# Interface mutations in a nanobody designed against a mannitol-specific EIIB domain

The target was the PTS EIIB type-2 domain of the mannitol-specific EIICB component of *Mycoplasma pneumoniae*, part of the phosphotransferase system that couples sugar uptake to phosphorylation.

Target sequence: SQVTFVCDAGMGSSTMGAAIFRKELKNQNIEDITVINKAIVDLKDEKVIITISQLYDRVKAKRADATIYTINQFLDKQGYLTIIEKIKNEKN

Starting nanobody (VHH, 124 residues): QVQLQESGGGLVQAGGSLRLSCTTSGFTSNNYVLSWFRQAPGEEREFVGAISVEEDVTDYADSVKGRFTISRDNAKNTFYLQMNSLKTEDTAVYYCAKIGVSNDYWGAGNVDYWGQGTQVTVSS

Co-folded model of the target and the binder:
Amino acid sequence: SQVTFVCDAGMGSSTMGAAIFRKELKNQNIEDITVINKAIVDLKDEKVIITISQLYDRVKAKRADATIYTINQFLDKQGYLTIIEKIKNEKN
Amino acid sequence: QVQLQESGGGLVQAGGSLRLSCTTSGFTSNNYVLSWFRQAPGEEREFVGAISVEEDVTDYADSVKGRFTISRDNAKNTFYLQMNSLKTEDTAVYYCAKIGVSNDYWGAGNVDYWGQGTQVTVSS
């Protein structure tokens, strides 16, 4: 499955956020999730999205049918741990 | 008091390598981003790369990916920028900078503390 980190132009922290998320997936031995980064303007058919709260409305407008998880800032490790648990619980 | 001091700049031929250092003091936690910026004459300061100190993950501008590496030596309170395969367009004053983790943008306007800068000149 795929999780897409979505940012606005100039938000370099989202790439580091994706790296943190990948590290936590590895720490939990989760190997079936691919993490990519995209700008809002490049969204098409992404189904599972992580973004920051301030971008939620813009992402939702473009991807109304996607599952959108939000965090307060891209360097929020605890937010990623919570999202991972939500993803795991939805698979059960 | 937070302080950042760059060193290691100089003149190098294109294709060569150079390692910059950023010595840090006055930091009270590891909950920050250490970043490198550069400024060529007549241009704005541009992002080069960053490391989340607590999480030990890095990110780089596309123009330097694969050529530049950020590392650190905690015993010396020092961060490094290893610059390989240098090009003339890498010529700039390089700054190390501290960004708080609550910032979502790595533009110069979000920097909490700047170093004084070190000149890197790449000759053809």
């Amino acid at each position: 499955s795929q999780v897409t980190f979505v940012c606005d132009a100039g938000m370099g922290s989202s790439t580091m956020g994706a790296a943190i998320f990948r590290k936590e997936l590895k720490n939990q031995n989760i190997e079936d999730i691919t993490v990519i980064n995209k700008a809002i303007v490049d969204l098409k058919d992404e189904k599972v999205i992580i973004t920051i709260s301030q971008l939620y409305d813009r992402v939702k407008a473009k991807r109304a049918d996607a599952t959108i998880y939000t965090i307060n800032q891209f360097l929020d490790k605890q937010g990623y741990l919570t999202i991972i648990e939500k993803i795991k619980n939805e698979k059960n | 008091q937070v302080q950042l001091q760059e060193s290691g700049g100089g003149l190098v031929q294109a294709g060569g390598s150079l390692r910059l250092s950023c010595t840090t003091s006055g930091f009270t936690s590891n909950n920050y981003v250490l970043s490198w910026f550069r400024q060529a004459p007549g241009e704005e300061r541009e992002f080069v790369g960053a490391i989340s100190v607590e999480e030990d993950v890095t990110d780089y501008a596309d123009s330097v990916k694969g050529r530049f590496t950020i590392s650190r030596d905690n015993a010396k309170n020092t961060f490094y920028l290893q610059m390989n395969s240098l090009k003339t367009e890498d010529t700039a004053v390089y700054y190390c900078a501290k960004i708080g983790v609550s910032n979502d943008y790595w533009g110069a306007g979000n920097v909490d503390y700047w170093g004084q800068g070190t000149q890197v000149t790449v000759s053809s």

The site comprised the target's Asp8–Met11 loop, the helix that follows it (including Gly12, Ser13, Met16, Ile20 and Lys23), the strand residue Ile52 and the Gln73–Lys77 segment. The nanobody approached through CDR2 and CDR3. Residues are numbered sequentially along each chain, without an antibody numbering scheme.

All structures and binding effects described here were predicted by computation, not measured. Each mutant was made from, and compared with, the best design up to that point, termed the template.

## 1. Val101Tyr

Val101 in CDR3, which rested against target Leu75, was changed to tyrosine. Predicted affinity was probably lower, and the starting design remained the template. The tyrosine could not be placed reliably, so crowding by its ring is only a possible explanation.

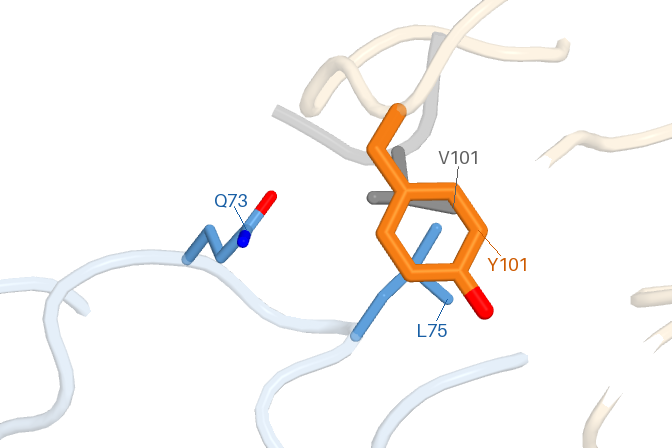
Val101Tyr near target Gln73 and Leu75, with the old side chain in gray, the new one in orange and target residues in blue. Dashes in these pictures mark polar contacts in a single prediction; the text follows the consensus of the predictions, so the two can differ.

## 2. Trp106Tyr

Tyrosine replaced CDR3 Trp106, which lay against target Gly12, Ser13 and Met16. Predicted binding was essentially unchanged, and tryptophan was kept. Tyr106 touched only Gly12, and binder Glu55 lost its salt bridge to target Lys77. A new hydrogen bond from binder Asp59 to the Gly12 backbone may have offset these losses.

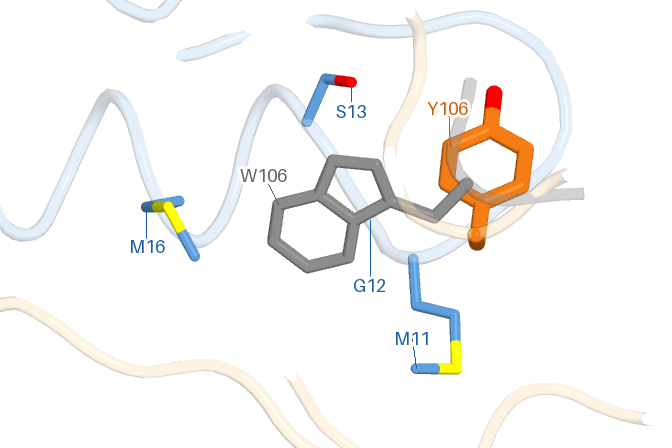
Trp106Tyr with target Met11, Gly12, Ser13 and Met16.

## 3. Asp104Val

CDR3 Asp104 was mutated to valine. The aspartate had contacted target Ile52 and Gln73, hydrogen-bonding to the Phe74 backbone through its side chain and to Ser13 through its main chain. The modelled interface improved, and this mutant became the template.

Val104 packed against target Met11, kept the Ser13 bond and added backbone-to-backbone hydrogen bonds with Gly12 and Ser13. Binder Trp106 also gained a bond to the Gly12 backbone, although Glu55 lost its salt bridge to target Lys77. A nonpolar residue probably avoided the cost of partly burying a charge and let CDR3 settle against the start of the helix.

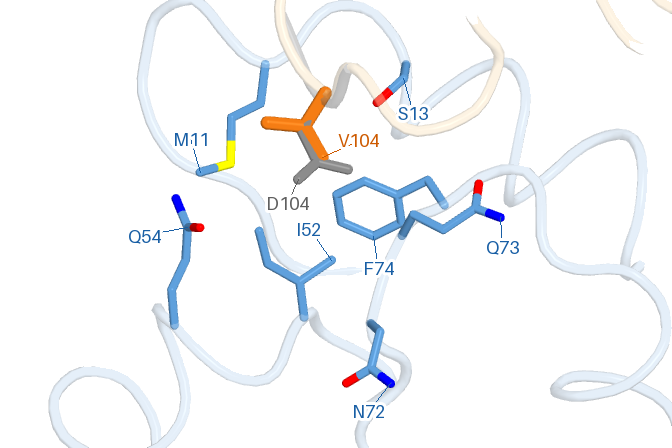
Asp104Val among target Met11, Ser13, Ile52, Gln73 and Phe74.

## 4. Val104Thr

Val104, which touched target Met11 and bonded to Gly12 and Ser13, was exchanged for threonine. This probably reduced predicted binding, so valine stayed. Thr104 retained the Met11 contact and one bond to Ser13, but the backbone-to-backbone bonds disappeared. Because the two residues are similar in shape, the polar hydroxyl was a plausible cause.

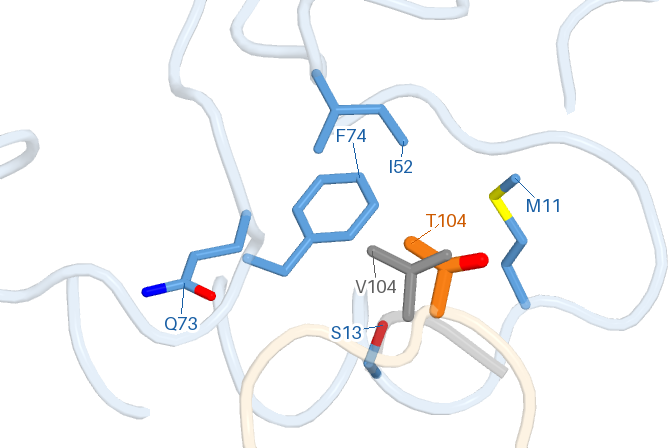
Val104Thr with target Met11, Ser13, Ile52 and Phe74.

## 5. Tyr105Val

Valine was substituted for CDR3 Tyr105, which lay on target Gly10 and Met11. Predicted affinity stayed about level, and the template was retained. Val105 only grazed the target, while a backbone hydrogen bond to target Ser13 passed from binder Val104 to Asn103. The ring's packing apparently contributed little.

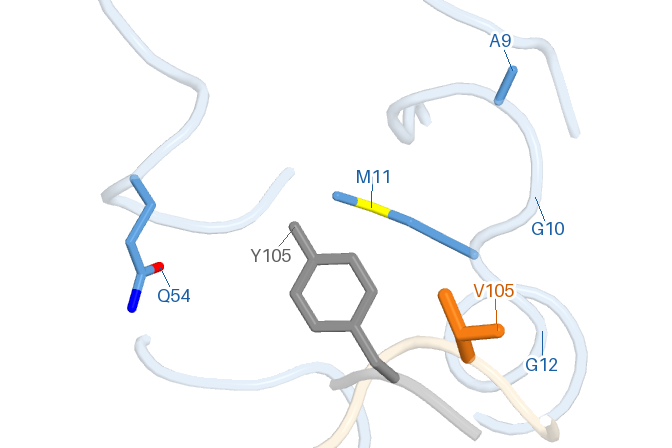
Tyr105Val beside target Ala9, Gly10, Met11 and Gly12.

## 6. Trp106His

Trp106, now hydrogen-bonded to the target Gly12 backbone as well as covering Gly12, Ser13 and Met16, was changed to histidine. The modelled interface deteriorated, and the mutation was dropped. No dependable placement emerged for His106. Since tyrosine had been tolerated in the earlier template, histidine may have been too small or too polar for this surface.

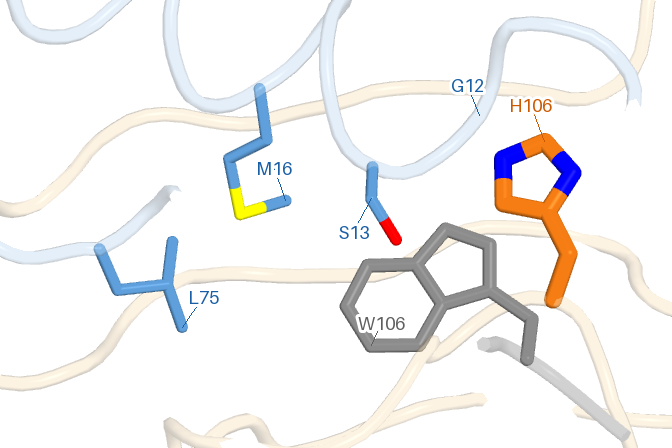
Trp106His with target Gly12, Ser13, Met16 and Leu75.

## 7. Ser52Tyr

In CDR2, Ser52 touched only target Met16 and was replaced by tyrosine. Predicted affinity was higher, making this the new template. Tyr52 reached target Met16, Ile20 and Leu75, and binder Glu55 traded its packing against target Lys77 for a salt bridge. The ring probably helped by spanning a hydrophobic patch that serine was too short to cover.

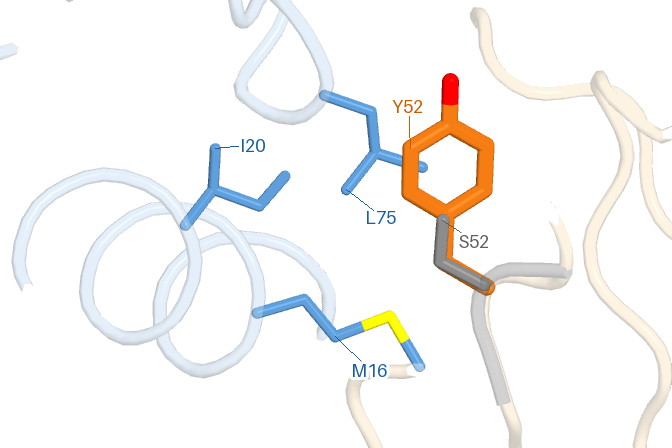
Ser52Tyr with target Met16, Ile20 and Leu75.

## 8. Tyr52Met, Tyr105Val and Trp106Gln

This mutant combined Tyr52Met, Tyr105Val and Trp106Gln. On the target, the original rings had contacted Met16, Ile20 and Leu75 (from position 52), Gly10 and Met11 (from 105), and Gly12, Ser13 and Met16 (from 106). Predicted binding was greatly reduced, and none of the mutations was kept.

The positions of all three new residues were uncertain. Tyr105Val alone had been neutral in an earlier template, which pointed toward the loss of the rings at 52 and 106, but the individual effects could not be separated.

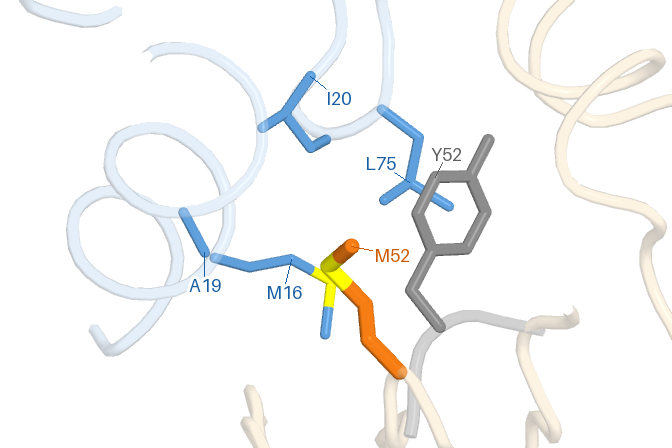
Tyr52Met with target Met16, Ala19, Ile20 and Leu75.

## 9. Glu55Trp

CDR2 Glu55 was mutated to tryptophan. It had touched target Ile20 and formed salt bridges with Lys23 and Lys77, while lying close to the like-charged Glu24. The mutant had lower predicted affinity and was set aside. Trp55 packed against Ile20 and both lysines and preserved a backbone hydrogen bond to Lys23. The added packing apparently did not make up for the lost charge pairing.

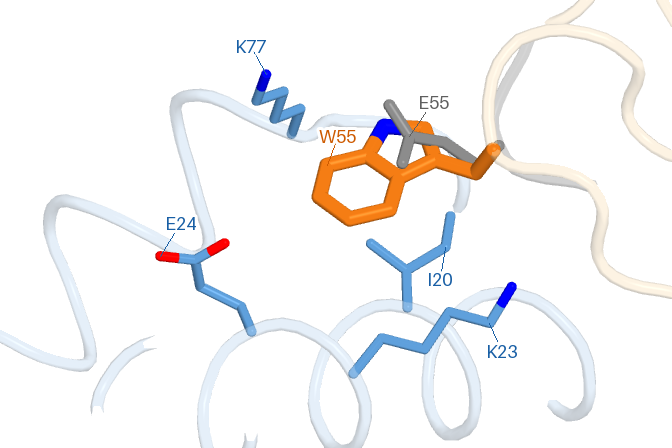
Glu55Trp among target Ile20, Lys23, Glu24 and Lys77.

## 10. Val101Trp

Tryptophan was introduced in place of Val101, still in contact with target Leu75. Predicted binding was reduced, leaving the template as it was. Trp101 touched both Leu75 and Gln73 and made a backbone hydrogen bond to the latter. However, binder Glu55 and Trp106 lost their packing against target Ile20 and Gly12, respectively. As may also have happened with tyrosine, the bulk seemed to disturb the wider fit.

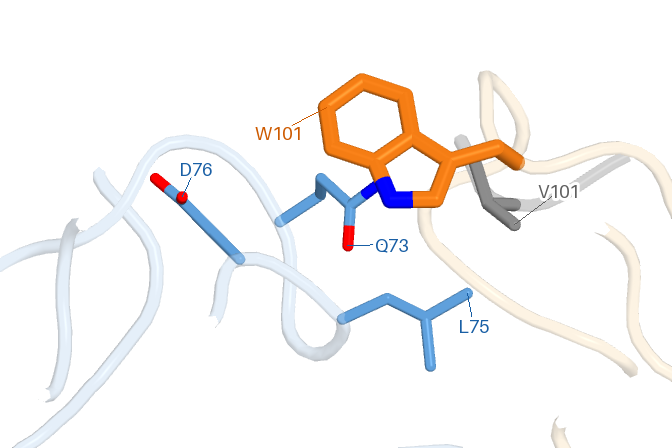
Val101Trp near target Gln73, Leu75 and Asp76.

## 11. Glu55Asp, Val101Thr and Val104Asn

Glu55Asp, Val101Thr and Val104Asn were made together. Glu55 had engaged target Ile20, Lys23 and Lys77, Val101 had touched Leu75, and Val104 had contacted Met11, Gly12 and Ser13. The modelled interface deteriorated, and all three were discarded.

Asp55 kept the Lys77 salt bridge but lost the one to Lys23 and the Ile20 contact, whereas Thr101 still touched Leu75. Asn104 hydrogen-bonded to target Ser13 and Phe74 but gave up Met11 and the backbone-to-backbone bonds. This resembled the other polar residues at 104, although no single mutation could be held responsible.

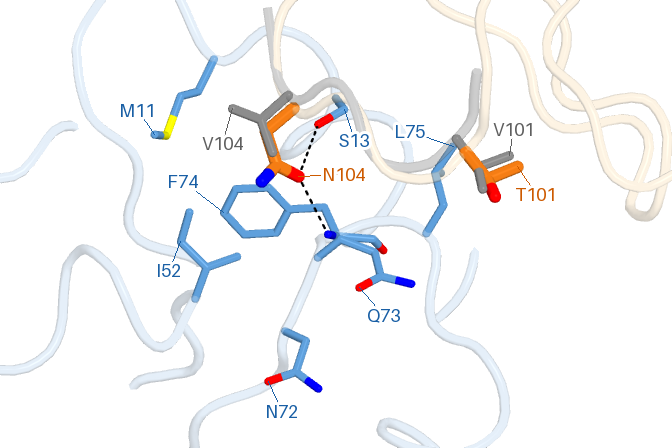
Val104Asn and Val101Thr with target Met11, Ser13, Gln73, Phe74 and Leu75.

## 12. Tyr52Ala

Tyr52, in contact with target Met16, Ile20 and Leu75, was changed to alanine. Predicted affinity was much lower, and tyrosine was retained. The model gave no trustworthy position for Ala52, but the result supported the inference that covering this hydrophobic patch mattered.

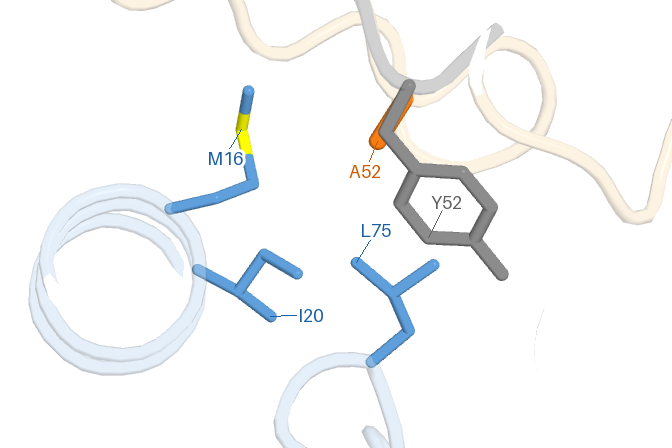
Tyr52Ala with target Met16, Ile20 and Leu75.

## 13. Ala50Met

Methionine replaced CDR2 Ala50, which made only marginal contact with target Met16. The modelled interface deteriorated sharply, so alanine stayed. Met50 reached target Gly12 and Met16, and new hydrogen bonds appeared elsewhere, but binder Val57 lost contact with target Ala19 and Ile20. The longer side chain may have acted as a wedge, lifting part of CDR2 from the helix.

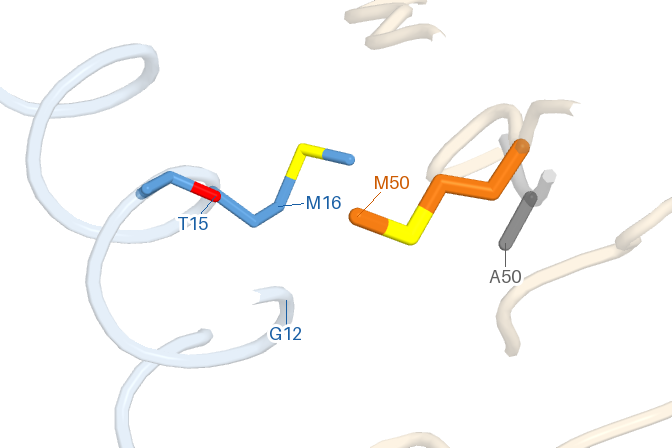
Ala50Met beside target Gly12, Thr15 and Met16.

## 14. Val104Leu

Val104, packed against target Met11 and bonded to Gly12 and Ser13, was mutated to leucine. There was no appreciable change in predicted binding, and the template kept valine. Leu104 preserved these interactions and also reached target Ile52, while binder Glu55 lost its contact with target Ile20 and its salt bridge to Lys23. Either aliphatic residue seemed able to support the backbone pairing.

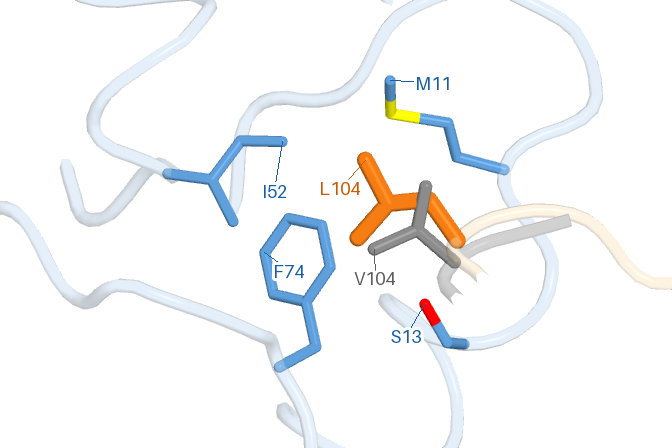
Val104Leu with target Met11, Ser13, Ile52 and Phe74.

## 15. Glu54Lys, Ile99Met and Gly109Glu

Glu54Lys in CDR2 was combined with Ile99Met and Gly109Glu in CDR3. None of the original residues touched the target consistently. Predicted binding improved, and all three mutations were carried forward. The new residues made no persistent target contact either, and the only gain was packing of binder Glu55 against target Lys77. The contacts did not explain the improvement or identify which mutation produced it.

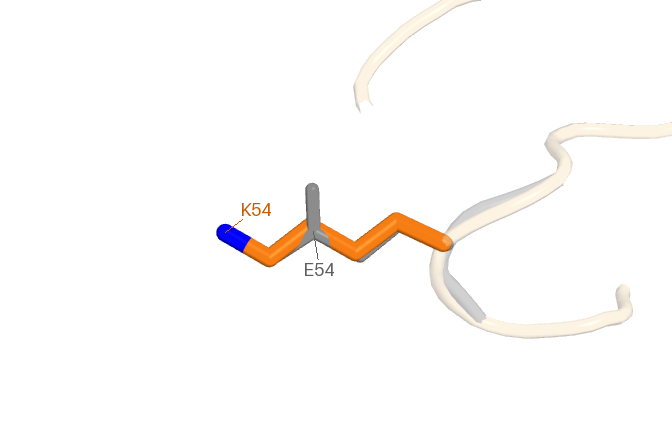
Glu54Lys, with no target residue near enough to be drawn.

## Final design and interface preferences

The best design overall was mutant 15, carrying Ser52Tyr, Glu54Lys, Ile99Met, Asp104Val and Gly109Glu. Its predicted affinity was much higher than that of the starting nanobody, and its interface was modelled with moderate confidence.

Final sequence: QVQLQESGGGLVQAGGSLRLSCTTSGFTSNNYVLSWFRQAPGEEREFVGAIYVKEDVTDYADSVKGRFTISRDNAKNTFYLQMNSLKTEDTAVYYCAKMGVSNVYWGAENVDYWGQGTQVTVSS

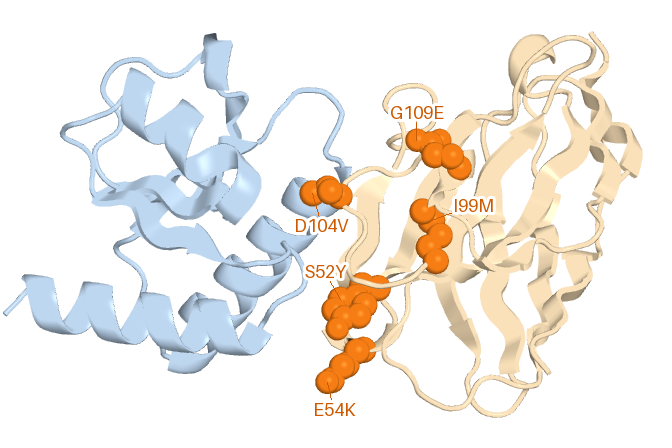
The whole final complex, with the target in pale blue, the binder in pale orange and side chains that differ from the start as orange spheres.

The predictions favored an interface built around binder positions 52, 104 and 106. Tyrosine at 52 covered the target's Met16, Ile20 and Leu75 patch. Valine or leucine at 104 packed against target Met11 while its backbone paired with Gly12 and Ser13. Position 106 preferred a large aromatic ring over the start of the helix, with tryptophan retained and tyrosine tolerated. Around this core, the models favored glutamate at 55 near target Lys23 and Lys77, a compact valine at 101 and a small residue at 50, whereas 105 accepted either tyrosine or valine.

The predictions argued against truncating Tyr52, polar residues at 104, histidine at 106, tryptophan at 55 and added bulk at 50 or 101. At 50, 55 and 101, larger side chains gained local contacts yet lowered predicted affinity, so new packing had to be weighed against the interactions it displaced.